The target is a carrier domain-containing protein from Caldilinea.

Target sequence: MQTTTVKLDRDTVVQVILAALRDVLESQGVEELPALDETTRLIGRSAVLDSMGLVTLIVEVEQRLEADYDLVVVLADDRAMSQTRSPFLSVATLADYVMQLAAEQV

Starting binder: DEEEEIEAMFEELKKQFKEADEALERMEEAVERRKEEEGEEEDEEEEEEVYYIYMMYILELIKEFRPFLFIVRRRRRRRRRARRRRRR

Modelled complex:
Amino acid sequence: MQTTTVKLDRDTVVQVILAALRDVLESQGVEELPALDETTRLIGRSAVLDSMGLVTLIVEVEQRLEADYDLVVVLADDRAMSQTRSPFLSVATLADYVMQLAAEQV
Amino acid sequence: DEEEEIEAMFEELKKQFKEADEALERMEEAVERRKEEEGEEEDEEEEEEVYYIYMMYILELIKEFRPFLFIVRRRRRRRRRARRRRRR
């Protein structure tokens, strides 16, 4: 019964990341996108991105979360590197990290 | 002038990203060689360390070039050929 606030849940964060990922791949000239879901790898041999694509994705996700959900998170930060497992391994781990950062800002 | 400076920064950025990709390939090849020499066991932890190092490098690039990355993103939006078929 408070103001209407855009609710940010994990499924929404996953969709934000997937949408940004699709746009990055399209901008790189990929004509036929692979099947993308939360298990999609972001780094390593199975990853769909090169380093420039990964950097673009990270920045784009930060910007979309701020623009669309008023959530200011810094993903590219030393804190991400102090996690026991890199948050950038896959769409799922990145989404979980976003949810972690969002919960701390409440 | 400003456009020439932006182009130089973009070329430097592309060079740094290429070096990051090459560094990852070298580290992955090193892991493969150790597997062949020492057997096939227990390389998931070593691979995670490789990705950790790679991400440290990527994050340093983002911190160094974050202001420029906003400019590059804006230029890509303006220069996009517009008549993309992706909406269909």

Every structure and outcome here is computed rather than measured.

## Leu59Gln

Leu59, in the binder's second helix, rests against the target's Ala76, Met81 and Phe88. After Leu59Gln, does predicted binding go down?

Result: No, it goes up sharply, and this variant becomes the parent, the design that later edits build on. Gln59 trades the target's Phe88 for contact with Asp77 and a hydrogen bond to Asp78. An amide probably suits this acidic edge better than leucine does.

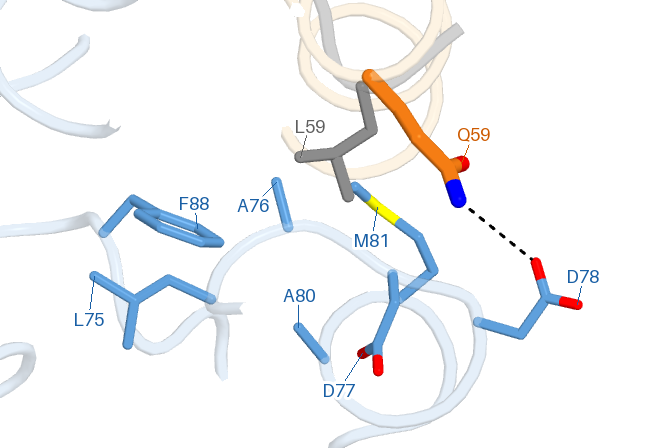
Leu59Gln near target Asp77, Asp78 and Met81, with the old side chain gray, the new one orange and target residues blue. In every panel, a dashed line is a polar contact in that particular model; a bond that most other predictions lack is treated as absent in the text.

## Arg73Gln

Farther along that helix, Arg73 forms a salt bridge with target Glu60 and a hydrogen bond with Gln63. Does Arg73Gln reduce predicted affinity?

Result: Yes, greatly, so the parent stays. Gln73 merely leans on target Gln63, and losing the charge pair is the likely cost.

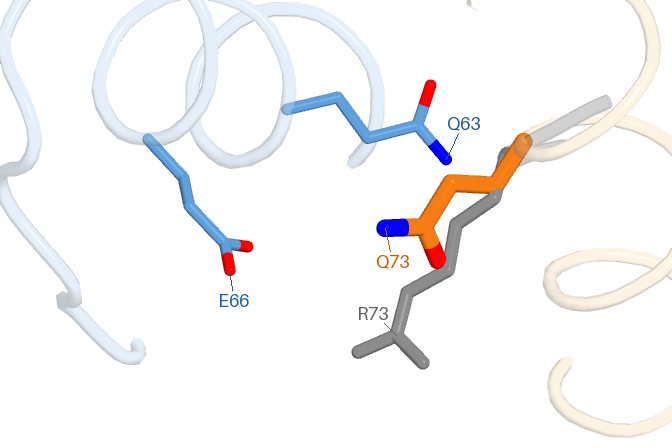
Arg73Gln beside target Gln63 and Glu66, with the old binder overlaid on the new pose.

## Tyr52Trp

Tyr52, in the second helix, touches target Met81. Is the Tyr52Trp variant expected to outperform the parent at binding?

Result: No, they perform alike, and tyrosine stays. The larger ring also reaches target Gln83, Arg85 and Ser86, but binder Tyr51 loses target Leu89, perhaps offsetting any gain.

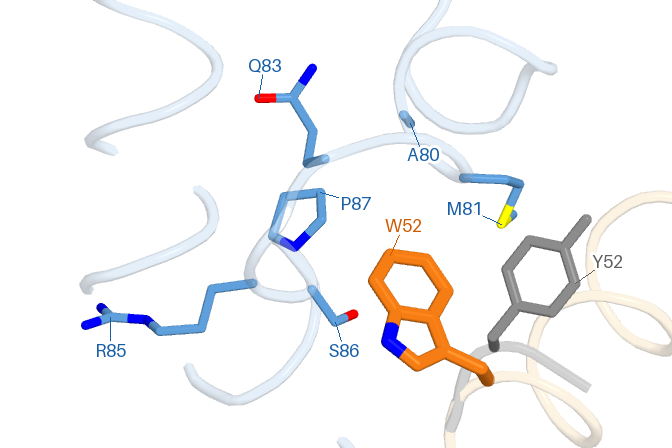
Tyr52Trp with target Met81, Gln83, Arg85 and Ser86.

## Leu24Phe and Glu29Arg

In the binder's first helix, Leu24 grazes target Gly44 and Glu29 grazes target Arg45. Is the variant with Leu24Phe and Glu29Arg predicted to bind worse than the parent?

Result: Yes, far worse, and both edits are dropped. Phe24 settles against target Gly44, while Arg29 finds no lasting partner. A positive charge near target Arg45 may be unwelcome, but neither edit is tested alone.

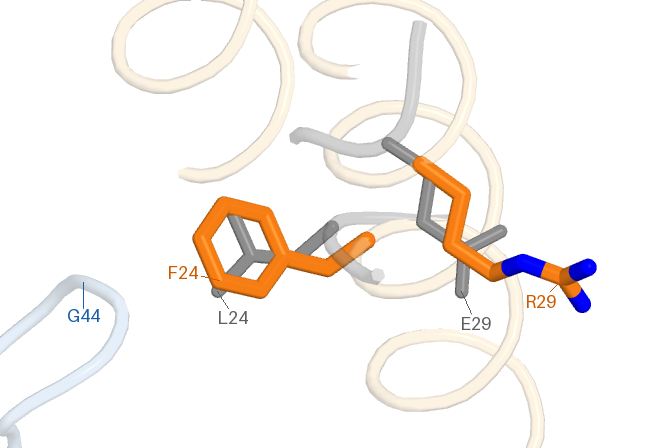
Leu24Phe and Glu29Arg with target Gly44.

## Leu61Met

Leu61, in the second helix, only brushes target Val55. After Leu61Met, does modelled binding go down?

Result: Yes, it goes down, so leucine stays. Met61 makes only glancing contact with target Ser51 and Val55. The cost may lie elsewhere, as binder Leu69 loses target Glu60 and binder Arg76 loses its packing against target Asp23.

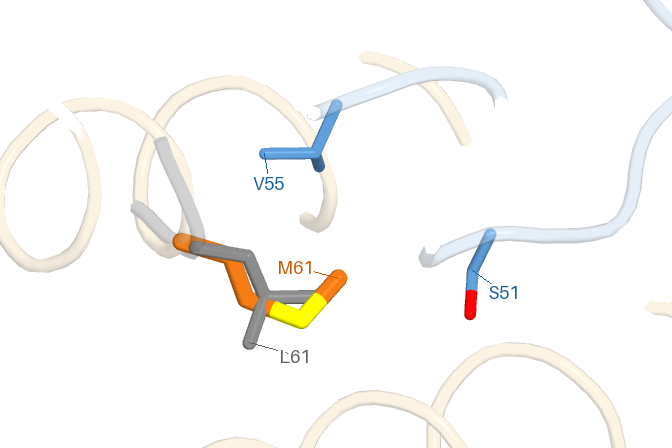
Leu61Met near target Ser51 and Val55.

## Tyr51Asn and Ile62Val

On the second helix, Tyr51 lies against target Ile43, Gly44 and Leu89, and Ile62 against target Val55 and Ile58. Do Tyr51Asn and Ile62Val reduce predicted affinity?

Result: No, they raise it, and both enter the parent. Asn51 keeps only target Ile43, while Val62 keeps both partners and adds target Ala76. Smaller side chains may let the helix seat better, though the credit cannot be divided.

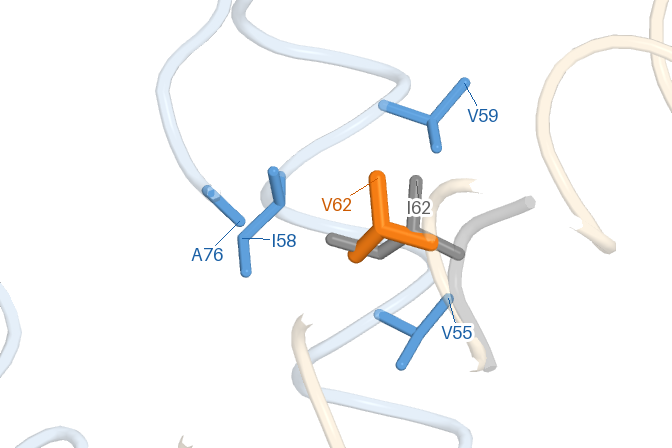
Ile62Val among target Val55, Ile58, Val59 and Ala76.

## Phe10Met

Phe10, in the first helix, sits against target Met52. Does the Phe10Met variant outperform the parent in computed binding?

Result: No, they perform alike, and phenylalanine stays. Met10 hardly reaches target Met52, suggesting that close packing here contributes little.

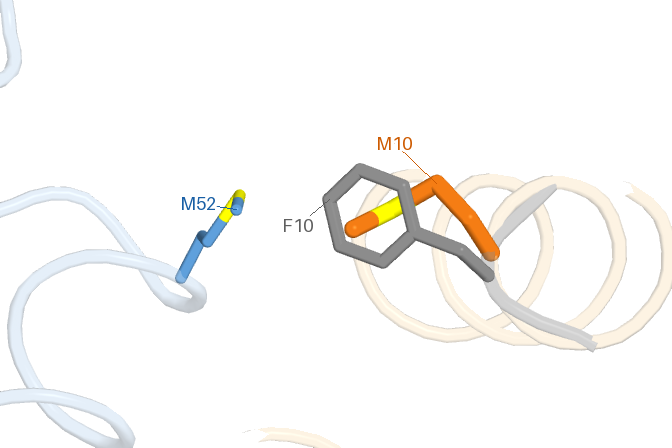
Phe10Met beside target Met52.

## Phe17Tyr and Ala20Leu

The first helix's Phe17 nestles against target Ser51, Met52 and Val55, with its backbone hydrogen-bonded to Ser51. Binder Ala20 skims the same serine. Is the variant with Phe17Tyr and Ala20Leu expected to bind worse than the parent?

Result: Yes, much worse, and neither edit is kept. Tyr17 retains only target Met52, and Leu20 has no stable contact. The added hydroxyl, the bulkier leucine or both may disturb the fit around target Ser51.

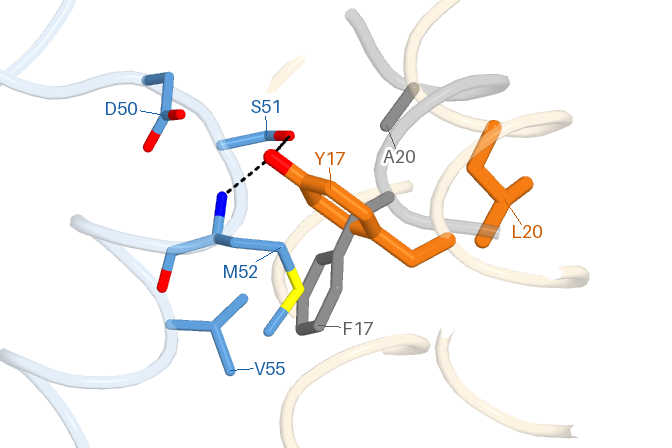
Phe17Tyr and Ala20Leu with target Asp50, Ser51, Met52 and Val55.

## Arg73Thr

Binder Arg73 still pairs with target Glu60 and hydrogen-bonds to Gln63. After Arg73Thr, does predicted binding fall?

Result: Yes, it falls, and arginine stays. Thr73 preserves the hydrogen bond but not the salt bridge. With glutamine also faring poorly, the long, positively charged side chain seems to be what matters.

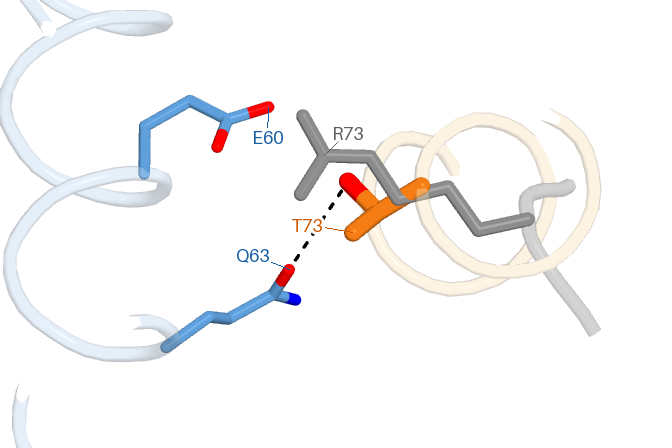
Arg73Thr near target Glu60 and Gln63, with the old binder overlaid on the new pose.

## Glu28Leu

Glu28, in the first helix, has no persistent target contact in the current parent. Does Glu28Leu reduce modelled affinity?

Result: No, it raises it, and the edit is carried forward. Leu28 has no steady partner either, so its own contacts don't explain the gain. Elsewhere, binder Lys14, Phe65 and Leu69 pick up target Met52, Val59 and Glu60, respectively, possibly reflecting a small shift in how the helices sit.

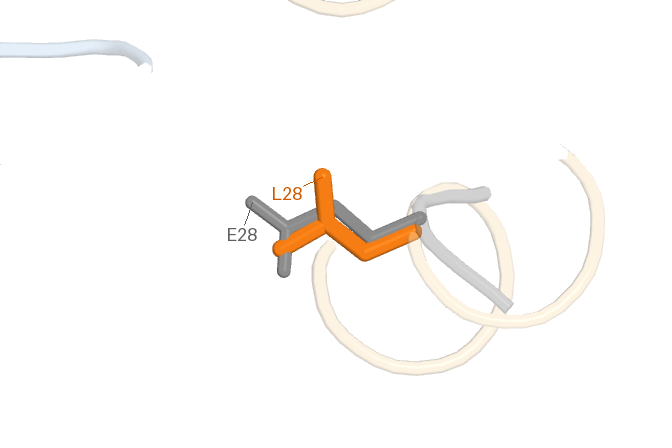
Glu28Leu, with no target residue close enough to draw.

## Phe17Tyr and Arg66Lys

Binder Phe17 contacts target Ser51, Met52 and Val55. On the second helix, Arg66 touches target Val59 and forms a salt bridge with Glu62. Is the variant with Phe17Tyr and Arg66Lys predicted to outperform the parent?

Result: No, it underperforms badly and is set aside. Lys66 keeps both of arginine's contacts, but Tyr17 loses its hold on the target, and binder Asp21 loses its hydrogen bond to the backbone of target Ser51. Tyrosine is the likelier culprit, since it appears in two large setbacks, though never alone.

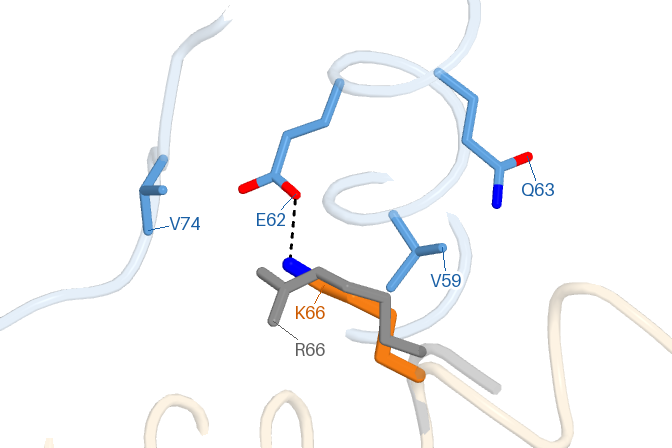
Arg66Lys with target Val59, Glu62, Gln63 and Val74.

## Arg66His

Here binder Arg66, the partner of target Val59 and Glu62, changes by itself. Is the Arg66His variant worse than the parent in predicted binding?

Result: Yes, far worse, so arginine remains. His66 hydrogen-bonds to target Glu62 but gives up the salt bridge and the Val59 contact. Shorter and mostly uncharged, histidine probably cannot supply both packing and charge pairing.

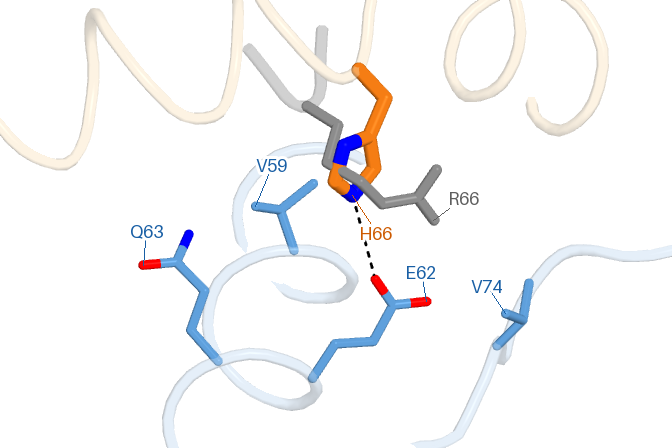
Arg66His with target Val59, Glu62, Gln63 and Val74.

## Arg80Ala

Late in the second helix, Arg80 forms salt bridges with target Asp23 and Glu26. After Arg80Ala, does computed binding go down?

Result: Yes, it goes down, and the edit is discarded. Ala80 holds neither acid, and binder Arg76 loses its hydrogen bond to target Ser27. This acidic patch appears to help anchor the helix's far end.

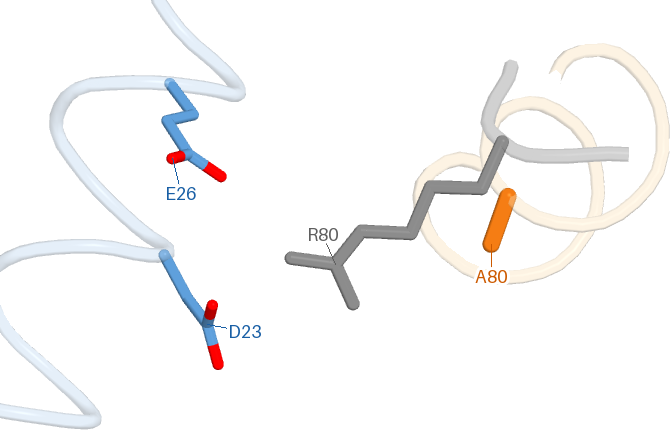
Arg80Ala near target Asp23 and Glu26.

## Val72Lys and Arg83His

In the same helix, Val72 lightly touches target Thr56, and Arg83 makes a salt bridge with target Glu26. Do Val72Lys and Arg83His reduce predicted affinity?

Result: Yes, they reduce it, and the parent stands. Neither new residue stays in contact with the target. The lost salt bridge is a plausible cause, but the lysine could contribute too.

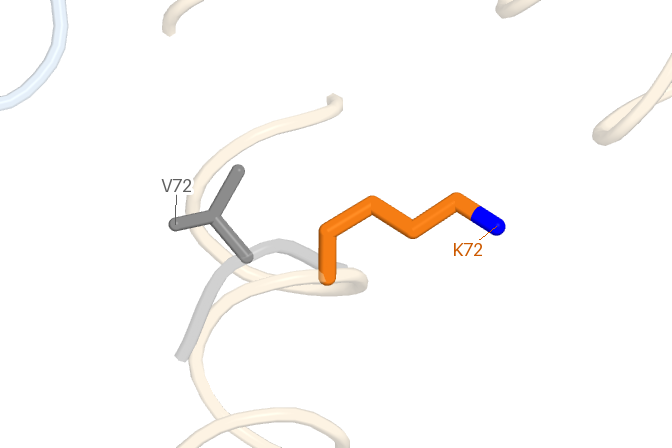
Val72Lys, with the old binder overlaid on the new pose and no target residue near enough to draw.

## Leu24Tyr and Asp43Ala

Neither Leu24, in the binder's first helix, nor Asp43, in its loop, now touches the target consistently. Is the variant with Leu24Tyr and Asp43Ala expected to outperform the parent?

Result: No, they perform alike, and neither edit is adopted. Tyr24 hydrogen-bonds to the backbone of target Gly44, while Ala43 has no regular partner. The new bond may do little more than replace one to water.

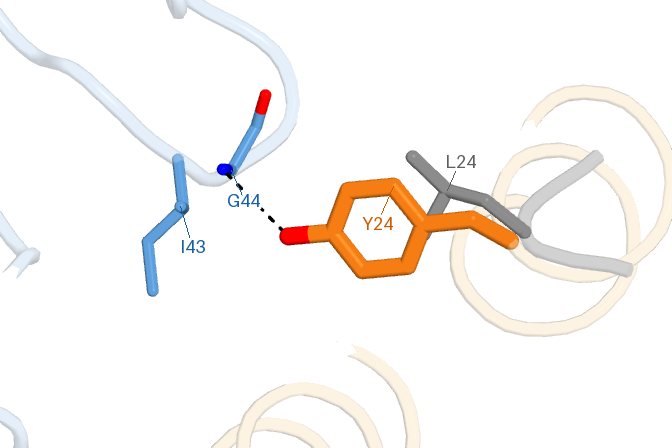
Leu24Tyr beside target Ile43 and Gly44.

## Asp21Met

Asp21, in the first helix, hydrogen-bonds to both the backbone and side chain of target Ser51, but sits near the like charge of target Asp50. Is the Asp21Met variant predicted to bind worse than the parent?

Result: Yes, far worse, and aspartate stays. Met21 touches target Ser51 without either bond, and binder Phe17 loses target Ser51 and Val55. The hydrogen bonds apparently outweigh any repulsion between the acids.

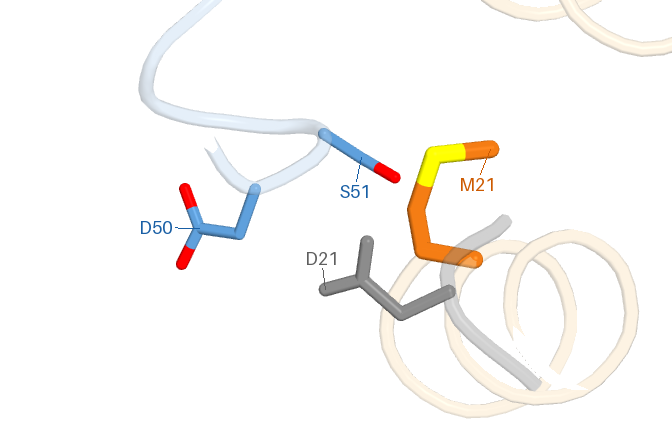
Asp21Met with target Asp50 and Ser51.

## What this target wants

The best design carries Leu59Gln, Tyr51Asn, Ile62Val and Glu28Leu, and is predicted to bind far better than the starting binder.

Final binder: DEEEEIEAMFEELKKQFKEADEALERMLEAVERRKEEEGEEEDEEEEEEVNYIYMMYIQELVKEFRPFLFIVRRRRRRRRRARRRRRR

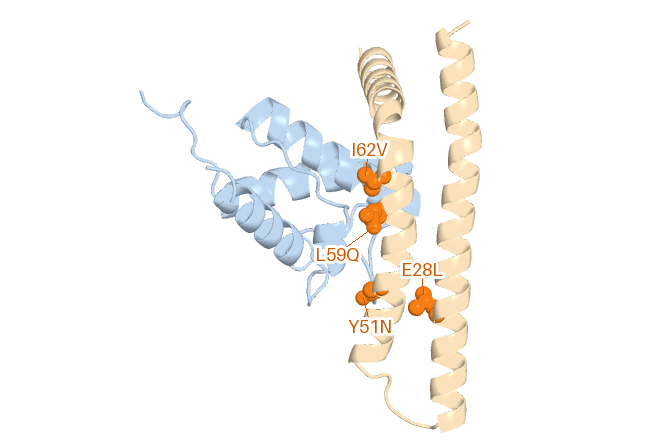
The final complex, with the target pale blue, the binder pale orange and side chains changed from the start as orange spheres.

The predictions favor a hydrophobic center with well-matched polar groups around it. In the center, binder Met55, Ile58, Val62 and Phe65 cover target Ile43, Val55, Val59, Met81 and their neighbors. Beside it, glutamine at binder position 59 is strongly preferred to leucine, probably for its hydrogen bond to target Asp78. The binder's smaller Asn51 and Val62 are favored as a pair, and Leu28 helps without steady contact.

Around target Ser51, the predictions favor a short hydrogen-bond acceptor, Asp21, on the binder. They also favor keeping Phe17, although that evidence comes from paired edits. Along the second helix, they favor long, positive side chains facing target acids: Arg66 for Glu62, Arg73 for Glu60, Arg80 for Asp23 and Glu26, and possibly Arg83 for Glu26.

The edits to avoid are those that remove these salt bridges or disturb the hydrogen bonds to target Ser51. Extra contact from larger rings, as with binder Trp52 or Tyr24, brings no clear predicted gain.